Researcher: Which surface does this nanobody cover on the [ribosomal protein bS18]-alanine N-acetyltransferase from Dasania? Both chains are numbered sequentially, without an antibody scheme.

Target: MSTAPLTIRPMQLADVDAVAALNLAATAYPWSPGQFIDSLQSHDCHLLVAGEQLLGFMVLQHSCGESCLLNIAIHPDFHQRGYAHFLLSQGLQRCIGANSSQCYLEVRASNTAAIALYFKTGFEEVGLRKNYYPAVQGREHAKIMIKKLPGSAGDKT

Starting nanobody: QVQLQESGGGLVQAGGSLRLSCAASRSLPSNINMNWYRQPPGMQRELVATIFANGITYYADSVKGRFTISRDRARNTVYLQMNSLKPEDTGVYYCNAENDDDDDPNTVDYWGQGTQVTVSS

The two are predicted to dock like this:
């Protein structure tokens, strides 16, 4: 691990291959490089880095007063250091800055680690989509989770 | 139960320096991340700096190069050295301790009472 401070910076096209490799290392259901390229065109994409070391990324969508967490991952070698919670918390500040009243996400019902992260970060479960995700054996439910955000600038969080 | 107490705030001229301290009432576990937040007048509380349990640091863009966070584990104290202060740095500064796991719903989350920093032009 580099001793350089952590920074969060915008994802660039040149980062896509490294981000896709990180996503593949972090989950059985990674995005393709093409999906990351599409997101650079339309979404709010950021990296967590220490010097030149890529530690993680997040992809947010902001639209019409709401935000959605589309993807987030920390490289498995850096799990359990508070980096995912930190990155997501910074992402929620970006949602507040975009004047979103809430942030929502969809997550595989079996992804207990991610669900626990979302609960720790103040999301609450509000719904279920039956058999939404493809899985190794058949299909898997998605949980819908929401975090309500403070209003305009000047509100306390 | 851990209590956090901030000190070192005050009134300072622009361009000056202050050193904030955050003392914990007892030894903290090794897996604690420490944060400094600030709340400018009439604004939301914002993260200023973090020192993670492993010693790596984070700084908000607005303070990079001017502020330095450090930890003295023997004294159960975290410091924020604030140099080249600007009027925009005015606010109440809060110390916060939280555990370093990402997914424990029974998280540790301690806050101090805050210390006022006022930077005059």
């Amino acid at each position: 691990m580099s001793t350089a401070p952590l920074t969060i910076r915008p994802m660039q096209l040149a980062d896509v291959d490294a981000v896709a490799a990180l996503n593949l290392a972090a989950t059985a259901y990674p995005w393709s490089p093409g999906q990351f390229i599409d997101s650079l065109q339309s979404h709010d994409c950021h990296l967590l880095v220490a010097g030149e070391q890529l530690l993680g990324f997040m992809v947010l969508q902001h639209s019409c007063g709401e935000s959605c967490l589309l993807n987030i991952a920390i490289h498995p070698d850096f799990h359990q250091r508070g980096y995912a919670h930190f990155l997501l918390s910074q992402g929620l500040q970006r949602c507040i800055g975009a004047n979103s009243s809430q942030c929502y996400l969809e997550v595989r019902a079996s992804n207990t680690a991610a669900i626990a992260l979302y609960f720790k970060t103040g999301f609450e479960e509000v719904g279920l989509r039956k058999n939404y995700y493809p899985a190794v054996q058949g299909r898997e439910h998605a949980k819908i989770m929401i975090k309500k955000l403070p209003g305009s600038a000047g509100d306390k969080t | 139960q851990v209590q956090l107490q901030e000190s070192g705030g005050g009134l300072v001229q622009a361009g000056g320096s202050l050193r904030l301290s955050c003392a914990a009432s007892r030894s903290l576990p090794s897996n604690i991340n420490m944060n400094w937040y600030r709340q400018p007048p009439g604004m939301q509380r914002e993260l200023v700096a973090t020192i993670f349990a492993n010693g790596i640091t984070y700084y908000a863009d607005s303070v990079k190069g001017r502020f330095t966070i450090s930890r003295d584990r023997a004294r159960n104290t975290v410091y924020l050295q604030m140099n080249s202060l600007k009027p925009e740095d005015t606010g109440v500064y809060y110390c916060n301790a939280e555990n370093d796991d990402d997914d424990d719903p029974n998280t540790v989350d301690y806050w101090g009472q805050g210390t006022q920093v006022t930077v005059s032009s």

Modeller: CDR2 lies over a hydrophobic patch formed by the target's L6, Y83 and F86. An acidic CDR3 runs along the target's Q80 to H85, where a loop enters a helix, and reaches K120 on another helix. All structures and outcomes here are computed predictions, not measurements.

Researcher: In the nanobody's CDR3, D103 hydrogen-bonds to the target's Q80 and rests against A116. What does D103->Y do?

Modeller: Predicted binding is stronger, so this variant becomes the parent, the design the next substitution builds on. Tyrosine gives up those contacts and lies against the target's A113. A ring probably suits this nonpolar helix face better than a charge.

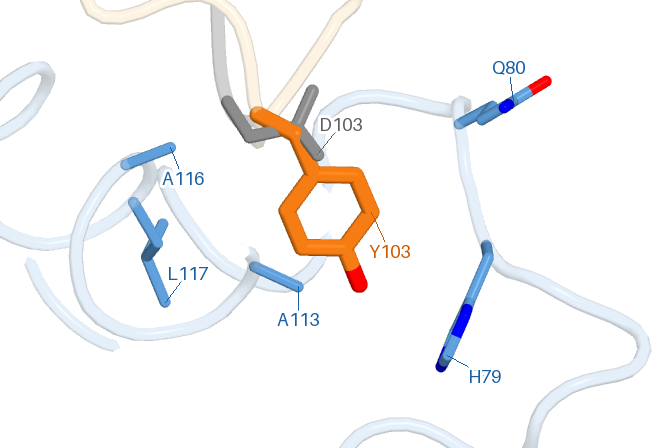
D103->Y, with the old side chain gray, the new one orange, and the target's H79, Q80, A113, A116 and L117 blue. In every panel, a dashed line is a polar contact in that particular model; the description keeps to bonds found in a majority of the models.

Researcher: N54 in CDR2 hydrogen-bonds to the target's Y83. What about N54->D?

Modeller: It strengthens predicted binding and is carried forward. Aspartate keeps that bond and adds a salt bridge to the target's R81, likely supplying a useful charge with little change of shape.

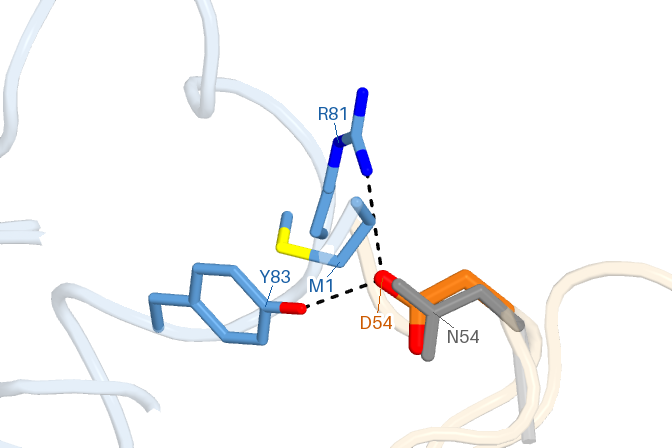
N54->D beside the target's R81 and Y83.

Researcher: In this parent, Y103 touches the target's H79, A113 and L117. And Y103->L?

Modeller: Predicted binding is weaker, so tyrosine stays. Leucine reaches only A113, and the nanobody's D100 and D102 lose hydrogen bonds to the target backbone at R81 and A84, respectively. Hydrophobicity alone seems insufficient without the ring's reach.

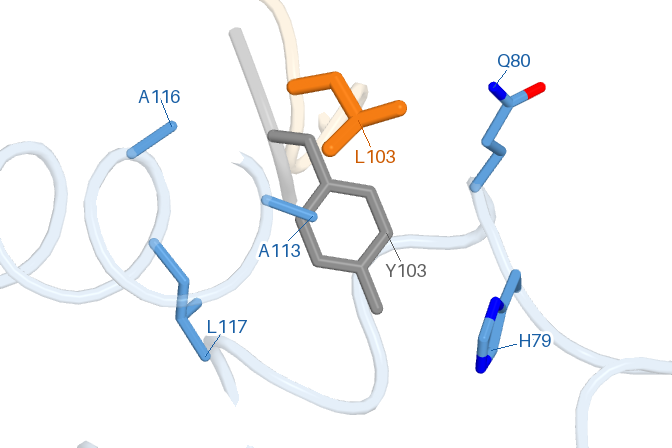
Y103->L near the target's H79, A113 and L117.

Researcher: Y58 in CDR2 sits against the target's L6 and F86 and hydrogen-bonds to Q90. How does Y58->F fare?

Modeller: Predicted binding is about the same, and the parent stands. Phenylalanine touches those same residues without the hydrogen bond, while the nanobody's N99 loses its backbone bond to the target's K120. The hydroxyl appears dispensable.

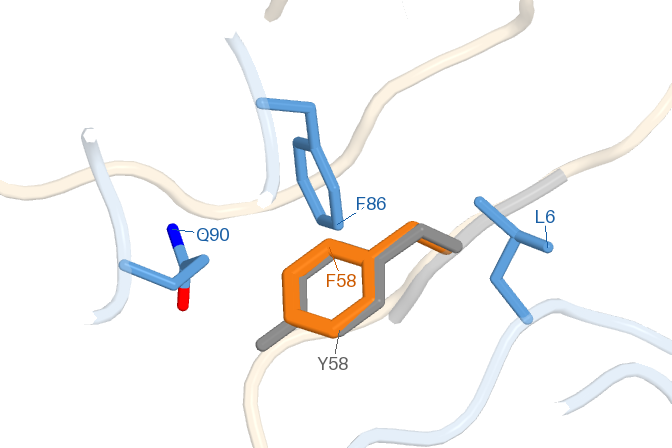
Y58->F with the target's L6, F86 and Q90.

Researcher: What if Y58->E puts an acid in place of that ring against L6 and F86?

Modeller: Predicted binding is far weaker, and the variant is dropped. No reliable pose emerges, so its contacts are unknown. Placing a charge on a hydrophobic patch is plausibly costly.

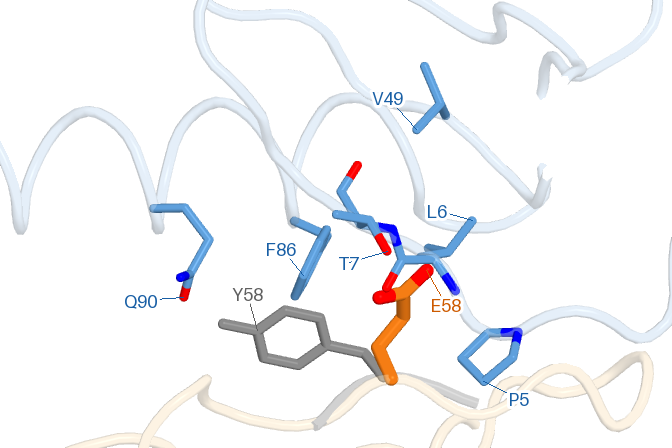
Y58->E laid onto the parent's pose, near the target's L6, F86 and Q90.

Researcher: N99 in CDR3 hydrogen-bonds to the target's K120 through both backbone and side chain. What follows from N99->D?

Modeller: Stronger predicted binding, making this the new parent. A salt bridge to K120 replaces the hydrogen bonds, and pairing opposite charges probably explains the gain.

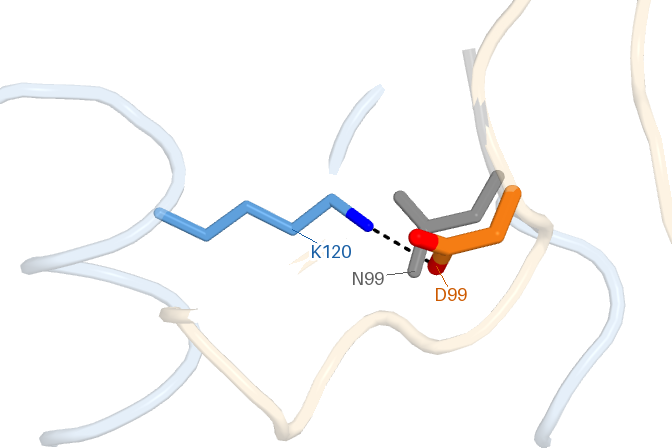
N99->D beside the target's K120.

Researcher: N106, also in CDR3, has no consistent contact with the target. What does N106->D do?

Modeller: It leaves predicted binding essentially unchanged and is not kept. Aspartate finds no lasting partner either, suggesting that extra negative charge needs something to pair with.

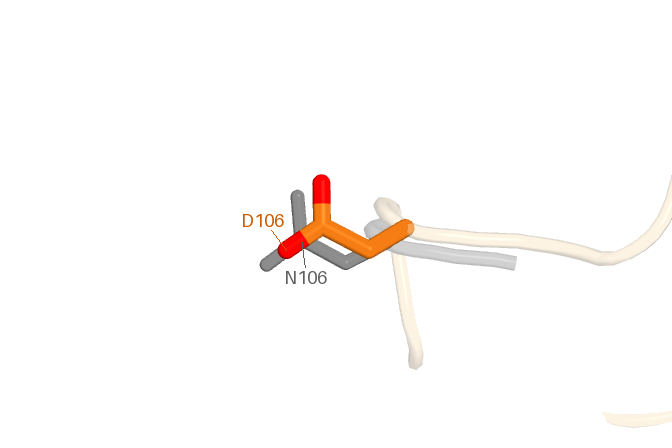
N106->D, with no target residue close enough to draw.

Researcher: A53 in CDR2 also lacks a regular partner on the target. And A53->S?

Modeller: Predicted binding holds level, and alanine stays. The added hydroxyl forms no persistent contact with the target.

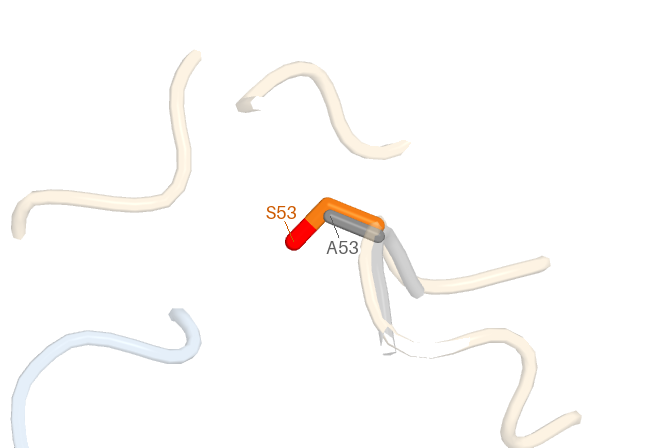
A53->S, with no target residue near enough to show.

Researcher: Back to the nanobody's Y58, which meets the target's L6, F86 and Q90. How about Y58->S?

Modeller: This weakens predicted binding, so tyrosine remains. Serine still touches L6 and F86 and hydrogen-bonds to the L6 backbone, but presumably covers too little of the patch. Together with phenylalanine and glutamate, it points to the ring as what matters.

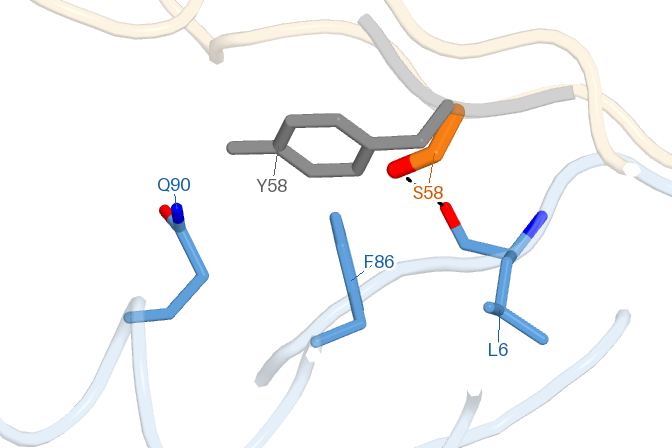
Y58->S with the target's L6, F86 and Q90.

Researcher: N33 in CDR1 hydrogen-bonds to the backbone of the target's R81. What happens with N33->M?

Modeller: Predicted binding hardly moves, and the parent is retained. Methionine only grazes the target's G82, and both N33's bond and the nanobody's D100 backbone bond to R81 disappear. The contacts don't explain why this costs so little.

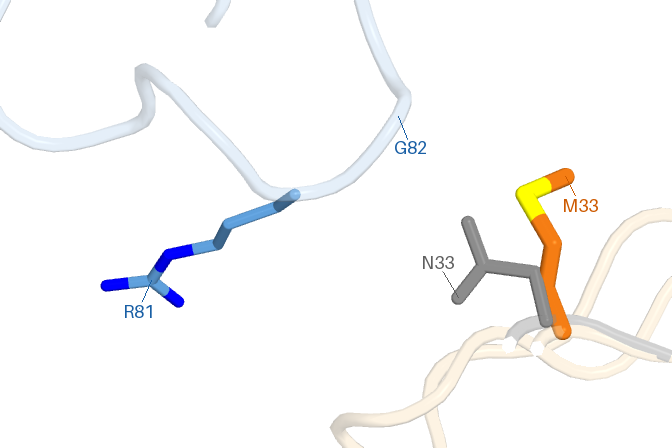
N33->M near the target's R81 and G82.

Researcher: F52 in CDR2 nestles against the target's L6, Y83 and F86. What about F52->Y?

Modeller: Predicted binding is much weaker, so phenylalanine stays. Tyrosine keeps L6 and Y83 but loses F86. Elsewhere, the nanobody's Y58, D99 and D100 lose their bonds to Q90, K120 and R81, respectively, although I56 and D100 find new contacts. The hydroxyl may fit poorly here and shift the whole interface.

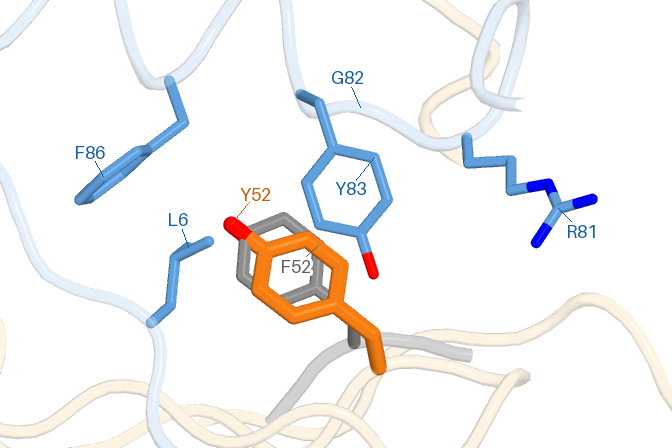
F52->Y among the target's L6, Y83 and F86.

Researcher: With Y103 against the target's H79, A113 and L117, what does the reversal Y103->D do in the current parent?

Modeller: It gives weaker predicted binding and is set aside. Aspartate touches only A113. The nanobody's D102 loses its bond to the target's G82 and gains a backbone bond to L117, while I56 and D99 also pick up contacts. As with leucine, the ring's broad coverage is probably missed.

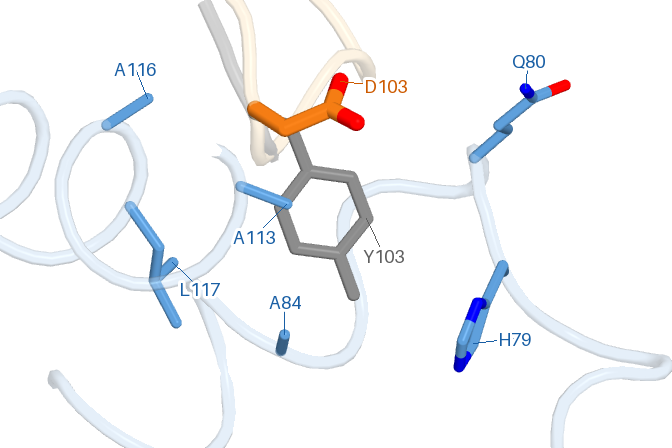
Y103->D near the target's H79, A113 and L117.

Researcher: D102 in CDR3 hydrogen-bonds to the target backbone at G82, A84 and H85, and fits against G82 and A84. And D102->M?

Modeller: Predicted binding becomes far weaker, with no trustworthy pose to inspect, and the parent stands. Aspartate likely caps the start of the target helix, where exposed backbone NH groups welcome a negative charge. Methionine cannot fill that role.

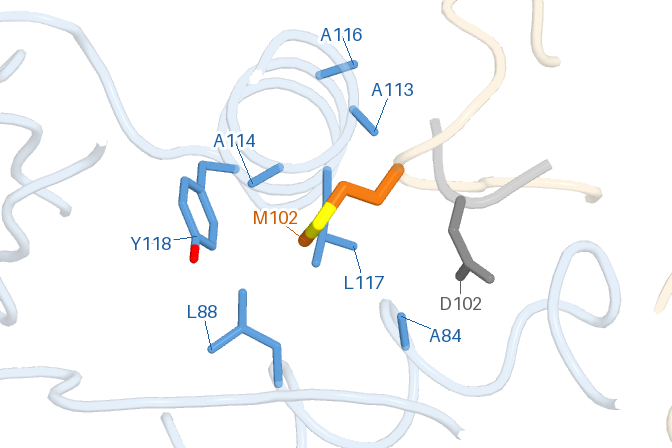
D102->M laid onto the parent's pose, near the target's A84, A113 and L117.

Researcher: T57 in CDR2 forms a backbone-to-backbone hydrogen bond with the target's L6. What does T57->I change?

Modeller: Predicted binding is similar, so threonine stays. The bond survives, presumably because it needs no particular side chain, though the nanobody's Y103 loses touch with the target's H79.

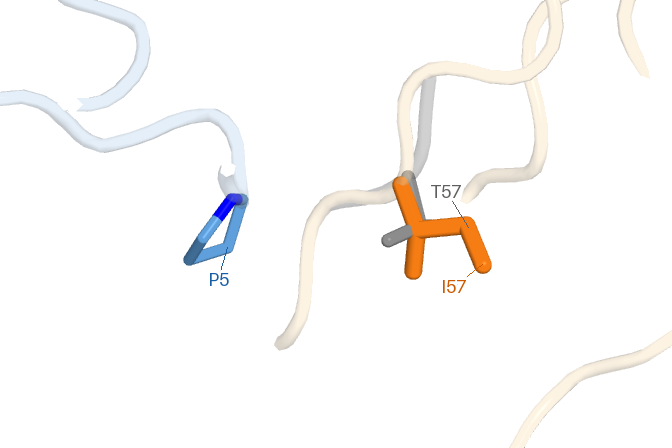
T57->I beside the target's P5.

Researcher: I56 in CDR2 leans on the target's L6 and Y83. How does I56->R fare?

Modeller: There is no clear change in predicted binding, and it is not adopted. Arginine still touches L6 and hydrogen-bonds to Y83 and the A4 backbone, but sits near the target's positive R81. Repulsion may cancel the new bonds.

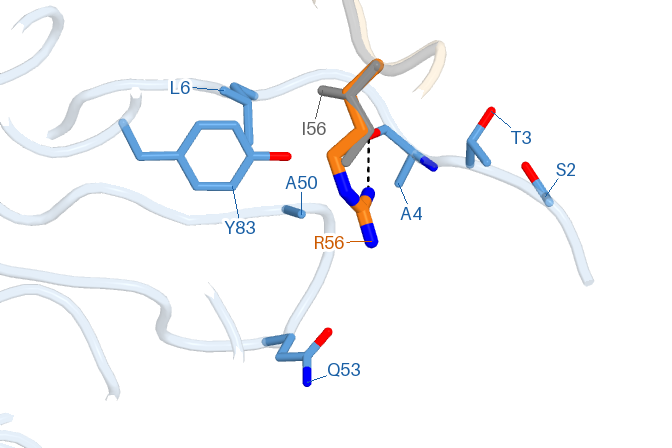
I56->R near the target's A4, L6 and Y83.

Researcher: Returning to the nanobody's F52, against the target's L6, Y83 and F86, what about F52->D?

Modeller: Predicted binding is far weaker, and phenylalanine is retained. Aspartate offers only a hydrogen bond to Y83, while the nanobody's D54, D102 and Y103 lose contacts with Y83, G82 and H79, respectively. Given the tyrosine result too, this site seems to need a wholly nonpolar ring.

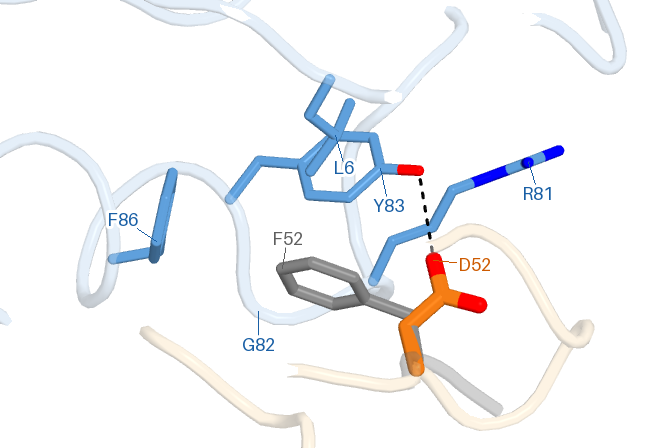
F52->D among the target's L6, Y83 and F86.

Researcher: Which design comes out best overall?

Modeller: The one carrying N54->D/N99->D/D103->Y. Its predicted binding is much stronger than the starting nanobody's, and its interface is modelled with confidence.

Final nanobody: QVQLQESGGGLVQAGGSLRLSCAASRSLPSNINMNWYRQPPGMQRELVATIFADGITYYADSVKGRFTISRDRARNTVYLQMNSLKPEDTGVYYCNAEDDDDYDPNTVDYWGQGTQVTVSS

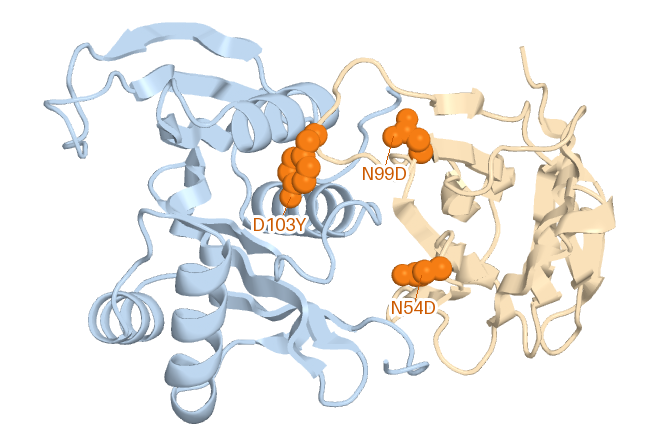
The whole final complex, with the target pale blue, the nanobody pale orange, and the side chains from N54->D/N99->D/D103->Y as orange spheres.

Researcher: So what does this target want from a binder?

Modeller: The predictions favor aromatic rings over the target's L6, Y83 and F86 patch: phenylalanine at nanobody position 52, and tyrosine or phenylalanine at 58. They favor tyrosine at 103, spanning the target's H79, A113 and L117. They also favor aspartates with specific partners: D54 facing R81, D99 facing K120, and D102 meeting the backbone at the start of the helix.

Positions 33, 53, 56, 57 and 106 tolerate the substitutions tried, without a predicted gain. The changes to avoid are an added hydroxyl at 52, an acid at 52 or 58, smaller nonaromatic side chains at 58 or 103, and a nonpolar replacement such as methionine at 102.